# Changes to a minibinder against a YbgA family protein

The target is a YbgA family protein from a Nitrosopumilaceae archaeon.

Target sequence: MKRTTEGMTKSTFQMPKLTEKDIAEYVLERFYELKEVPRMQDLVTFHSNNKYLIMAHSQVHLKELGNVVANHEKQPLKKVLNDYQKILITTLKIKPTVKTHINALMHIFGFFGKYLSQKEKSIFMQFIKGYREDKIKLGKILSEIEPITYKINNLYLISQTYFLLYSDPNMGNVFNRVSIKSFRD

Starting binder sequence: MKTLKEQREEIKKFYDEEMEAIMDQIKNGEINPYEFAFKVRRATVTYDILMKRIDKMEEAEKK

All structures and binding effects described here come from computation, and none has been measured.

Trial 1. Glu17Tyr + Gln25Ser + Tyr34Gln + Arg53His is predicted to weaken binding greatly, so the starting binder remains the working design. On the binder's second helix, Tyr34 hydrogen-bonds to target Asn153 and rests against Leu155 and Ile158, whereas Gln34 keeps only Leu155. His53 gives up the arginine's salt bridge to target Asp22 and its hydrogen bond to the Lys17 backbone. The first-helix changes barely engage the target, and the binder shifts. Losing a hold at both ends of the second helix is the likely cause.

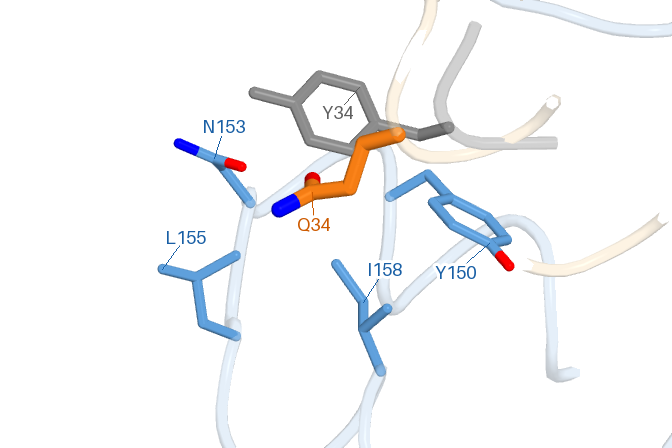
Tyr34Gln is shown near target Asn153, Leu155 and Ile158, with the old side chain gray, the new one orange and target residues blue. Throughout, dashed lines are the polar contacts of just the one model drawn; only those that persist from model to model count as bonds in the text.

Trial 2. Glu17Ala + Glu20Trp + Arg41Leu + Ile49Val is predicted to weaken binding and is dropped. Leu41 still meets target Leu164, and Val49 still meets Leu18, Asp22 and Tyr26, while Ala17 and Trp20 make no firm contact. Elsewhere, binder Val45 loses target Leu164 and binder Lys52 stops packing against Glu29. Shorter side chains may fill the interface less well, but the contacts single out no cause.

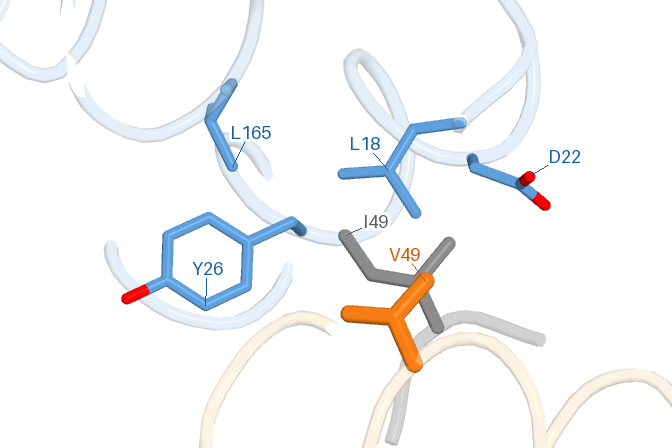
Ile49Val is shown with target Leu18, Asp22 and Tyr26.

Trial 3. With Lys39Arg + Ile49Ala + Arg53Tyr, predicted binding weakens, and the working design stands. Ala49 reaches target Tyr26 but no longer Leu18 or Asp22. Tyr53 lies against target Pro16, Leu18 and Asp22, yet a neutral ring cannot replace the arginine's salt bridge. Arg39 finds no steady partner. The binder shifts and gains packing around positions 34 to 41, apparently too little to compensate.

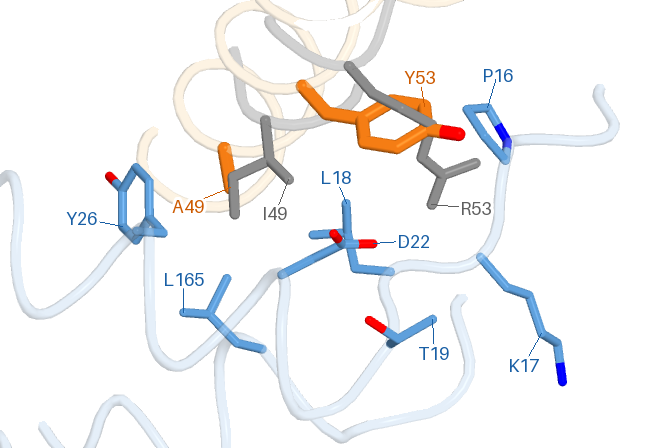
Arg53Tyr and Ile49Ala are shown with target Pro16, Leu18, Asp22 and Tyr26.

Trial 4. Glu30Tyr + Tyr34Trp + Phe38Asn + Lys39Met is predicted to weaken binding and is not kept. Binder Phe38 sits among target Glu146, Tyr150, Phe163 and Leu164; the small, polar Asn38 retains only Tyr150. Trp34, despite its bulk, touches only target Leu155. Met39 picks up target Val174 in a shifted pose, and Tyr30 stays clear of the interface. The largely hydrophobic patch around Phe163 probably needs the coverage that the phenyl ring provides.

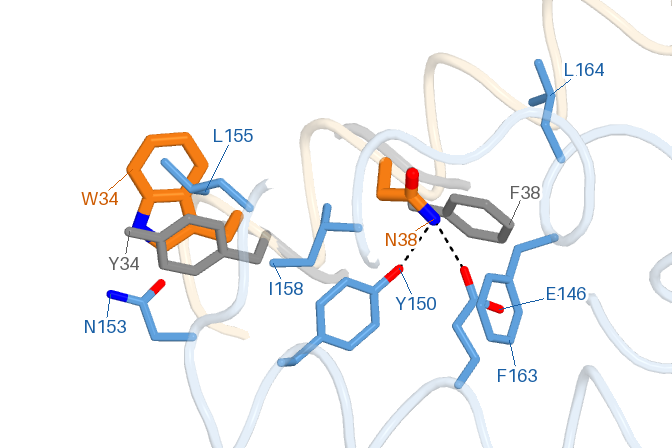
Phe38Asn and Tyr34Trp are shown with target Tyr150, Leu155, Phe163 and Leu164.

Trial 5. Weaker binding is predicted for Ala43Arg + Thr46Val + Lys56Glu, which is set aside. Near the binder's C-terminus, Lys56 forms a salt bridge with target Glu25, and Glu56 replaces it with a pairing of like charges. Arg43 gains a hydrogen bond to the target's Gly172 backbone, and position 46 trades target Met15 for Pro169 as the binder moves. Repulsion is the simplest explanation, though it is not tested alone.

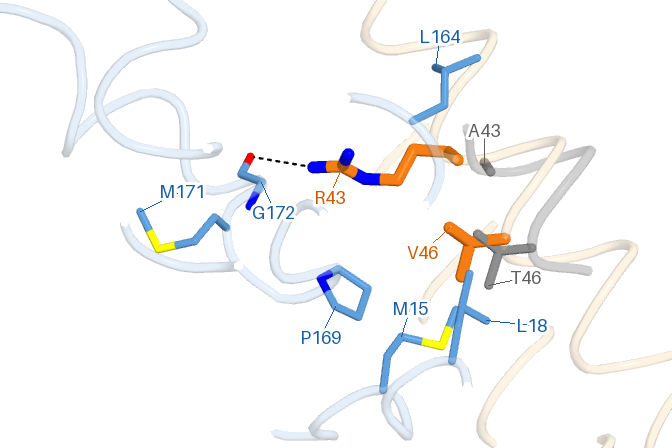
Thr46Val and Ala43Arg are shown with target Met15, Pro169 and Gly172.

Trial 6. Lys13Leu + Glu17Gln + Tyr34Leu is predicted to strengthen binding and becomes the working design. Leu34 gives up the hydrogen bond to target Asn153 but keeps both Leu155 and Ile158, the latter of which Gln34 and Trp34 lose. This suggests that fitting the aliphatic pair matters more than the hydrogen bond. On the first helix, Leu13 and Gln17 only graze target Phe13. No substantial new contact accounts for the gain.

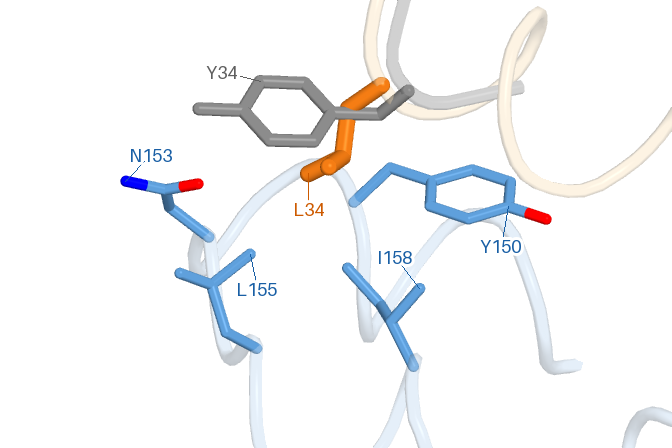
Tyr34Leu is shown with target Asn153, Leu155 and Ile158.

Trial 7. Ala21Pro + Glu35Asp + Arg42Leu + Lys56Glu is predicted to weaken binding sharply and is discarded. Binder Arg42 forms a salt bridge with target Glu146 and a hydrogen bond with Ser167. Leu42 can make neither and only brushes Leu164 and Pro169. Asp35 and Glu56 place negative charges near target Glu146 and Glu25, respectively. Pro21 may also strain the first helix, since proline lacks the amide hydrogen for helical bonding. Any of these could contribute.

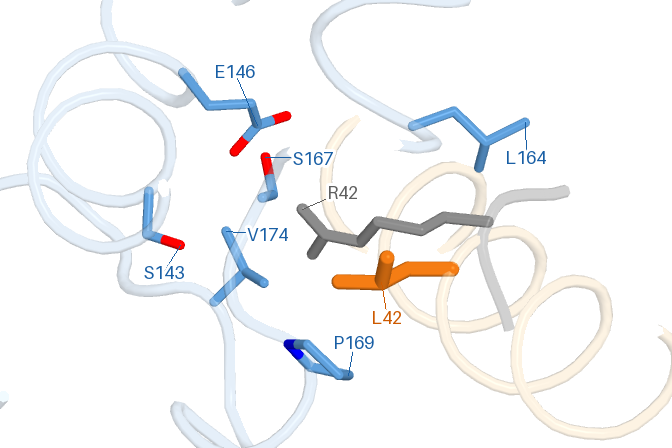
Arg42Leu is shown with target Glu146, Leu164, Ser167 and Pro169.

Trial 8. Glu18Lys + Arg42Gln + Val45Thr leaves predicted binding about the same, and the working design is retained. Gln42 loses the arginine's links to target Glu146 and Ser167 and rests on Pro169. Lys18, on the first helix, gains a hydrogen bond to that proline's backbone. Thr45, similar in shape to valine, preserves the packing against target Tyr26 and Leu164. The Arg42 salt bridge thus appears dispensable, at least in this combination.

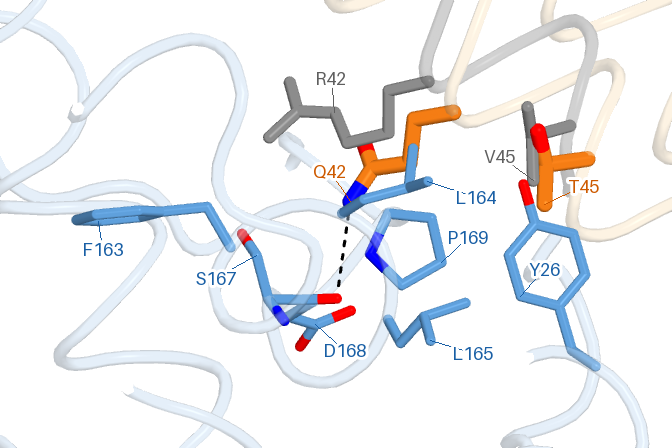
Arg42Gln and Val45Thr are shown with target Tyr26, Leu164, Ser167 and Pro169.

Trial 9. A large weakening of binding is predicted for Phe14Met + Ala21Phe + Glu35Asp + Lys52Met, so none is kept. Met52 still touches target Glu29 but forfeits the salt bridge. Asp35 again lies near target Glu146 and now loses Tyr150. In a shifted pose, Met14 exchanges target Met15, Pro169 and Asn170 for Phe13 and Pro16, while Phe21 meets the target's N-terminal residues. Binder Arg53 also loses its backbone hydrogen bond. The new packing seems a poor exchange for these polar links.

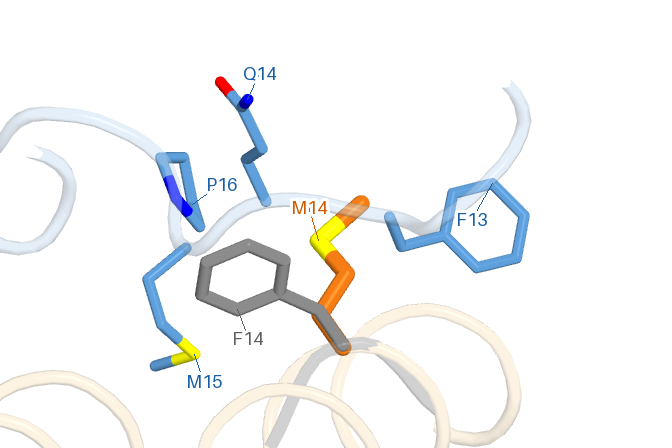
Phe14Met is shown with target Phe13, Met15 and Pro16, with the old binder laid onto the new pose.

Trial 10. Ile11Leu + Phe14Ala + Gln17Glu + Arg42Gln has little effect on predicted binding and is not adopted. The small Ala14 lies along target Phe13, Gln14 and Met15 and no longer reaches Pro169 or Asn170. Leu11 keeps target Met15, and Glu17 settles against Phe13. Gln42 hydrogen-bonds to the target backbone at Leu164 and Ser167, as a side-chain amide can and leucine cannot. Binder Val45 and Arg53 each lose some contact, so gains and losses may cancel.

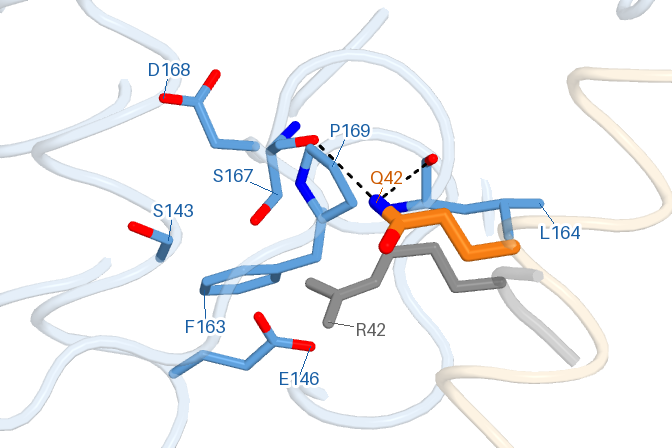
Arg42Gln is shown with target Glu146, Leu164 and Ser167.

Trial 11. Predicted binding is essentially unchanged by Glu18Lys + Gln25Ala + Arg42Gln + Lys56Arg, and the working design stays. Lys18 and Gln42 engage target Pro169 as in trial 8, and Ala25 has no steady partner. Arg56 keeps the salt bridge to target Glu25 and adds one to Asp22, but approaches the positive Lys21. Either basic residue appears acceptable at position 56.

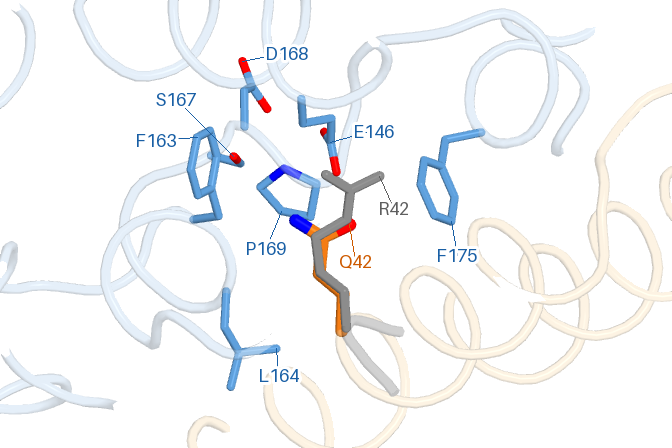
Arg42Gln is shown with target Glu146, Ser167 and Pro169.

Trial 12. Phe14Ala + Asn32Gly + Arg42Gln + Val45Thr is predicted to strengthen binding, and this variant becomes the working design. Ala14 and Gln42 repeat their contacts from trial 10, Thr45 holds target Tyr26 and Leu164, and binder Thr46 regains target Met15. Gly32 gives up a faint contact with target Tyr150, though its flexibility may ease the turn between the binder's helices. The other three changes have all appeared in neutral trials, so either the glycine or the combination could be responsible.

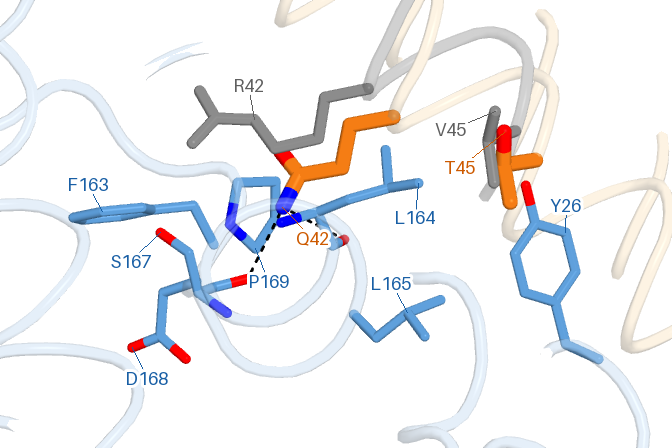
Arg42Gln and Val45Thr are shown with target Tyr26, Leu164 and Ser167.

Trial 13. Stronger binding is predicted for Glu18Lys + Gln25Ala + Ala43Leu + Lys63Gln, which is carried forward as the working design. Where Glu18 makes only glancing contact, Lys18 hydrogen-bonds to target Asn170 and the Phe13 backbone and lies against Met15 and Phe175. Leu43 also reaches target Met15. Binder Ala25 and Ile31 now meet target Val174, and binder Ala21 and Ile22 meet Phe175. This broader hydrophobic contact plausibly outweighs Gln42's lost backbone bonds; Gln63 remains outside the interface. Lys18 and Ala25 are part of a neutral result in trial 11, so any benefit may depend on neighbors such as Ala14 or Leu43.

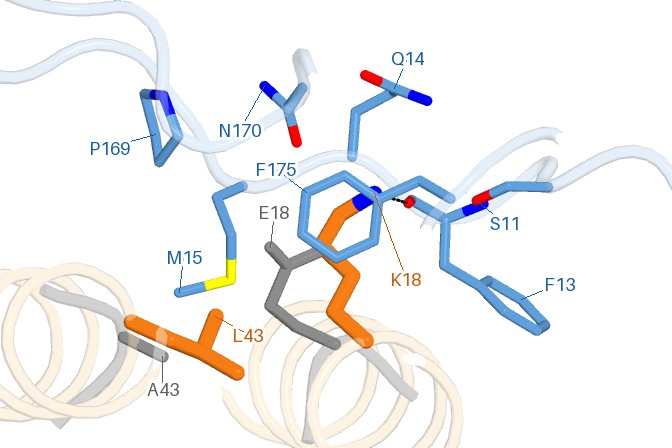
Glu18Lys and Ala43Leu are shown with target Phe13, Met15, Asn170 and Phe175.

Trial 14. Ala14Arg + Glu30Asp + Ile49Phe is predicted to weaken binding greatly and is dropped. Arg14 adds hydrogen bonds to the target backbone at Thr12 and Gln14, and Phe49 extends its packing to target Glu25. However, the shorter Asp30 trades a salt bridge with target Arg177 for a backbone hydrogen bond and packing. Binder Ile11, Thr45 and Thr46 lose target Pro16, Leu164 and Leu18, respectively. The larger side chains may disturb their neighbors, but the contacts do not explain the size of the loss.

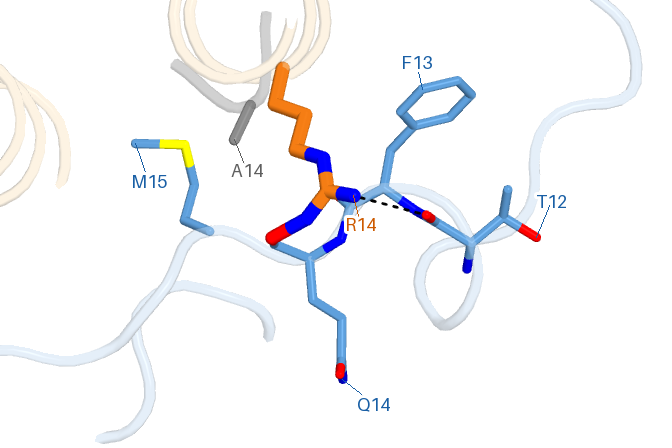
Ala14Arg is shown with target Thr12, Phe13, Gln14 and Met15.

Trial 15. Leu13Trp + Ala25Tyr + Ile31Trp + Arg41Tyr is predicted to weaken binding, leaving the working design in place. Trp13 and Tyr41 merely maintain contact with target Phe13 and Leu164. Tyr25 and Trp31 both lose target Val174, and binder Ala21 loses Phe175. Large rings probably cannot fit where the first helix and connecting loop meet this part of the target.

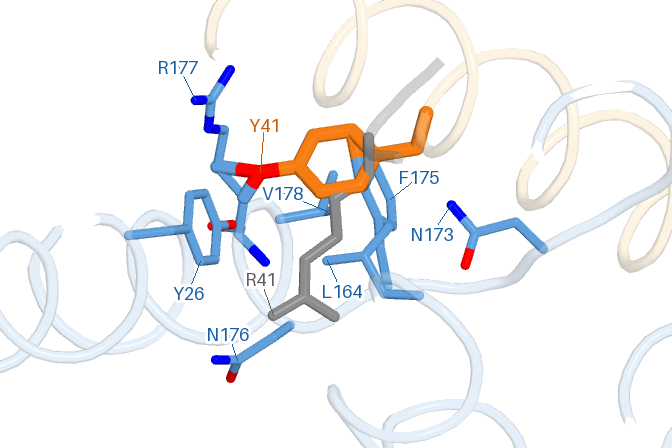
Arg41Tyr is shown with target Tyr26, Leu164 and Phe175.

The best design is that of trial 13, which combines the changes from trials 6, 12 and 13. It is predicted to bind far more strongly than the starting binder, and its interface is modelled with confidence.

Final binder sequence: MKTLKEQREEIKLAYDQKMEAIMDAIKNGEIGPLEFAFKVRQLTTTYDILMKRIDKMEEAEKQ

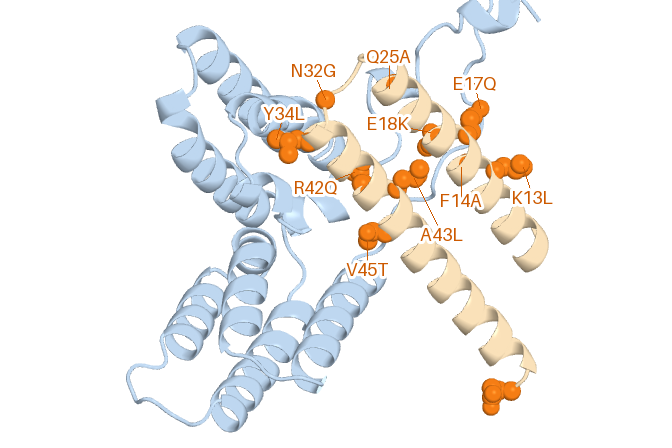
The final complex is shown with the target pale blue, the binder pale orange and the side chains that differ from the start as orange spheres.

Because every trial combines changes, preferences at individual positions are inferences. On the binder's second helix, the predictions favor a leucine at 34 beside target Ile158, a phenyl ring at 38 against Tyr150, Phe163 and Leu164, and a mid-sized isoleucine at 49 among Leu18, Asp22 and Tyr26. Position 42 suits a polar residue, glutamine or arginine, able to reach target Ser167. Positive charges at binder 52, 53 and 56 complement target Glu29, Asp22 and Glu25, and binder Glu30 pairs with target Arg177.

The predictions also favor a close fit along the first helix. Binder Ala14 and Lys18, together with Leu43 from the second helix, surround target Met15, while small or aliphatic residues at binder 21, 22, 25 and 31 cover target Val174 and Phe175.

They disfavor acids at binder 56, aspartate at 35 near target Glu146, leucine at 42, replacing Arg41 or Arg53, shrinking or enlarging Ile49, and bulky rings at 21, 25 or 31.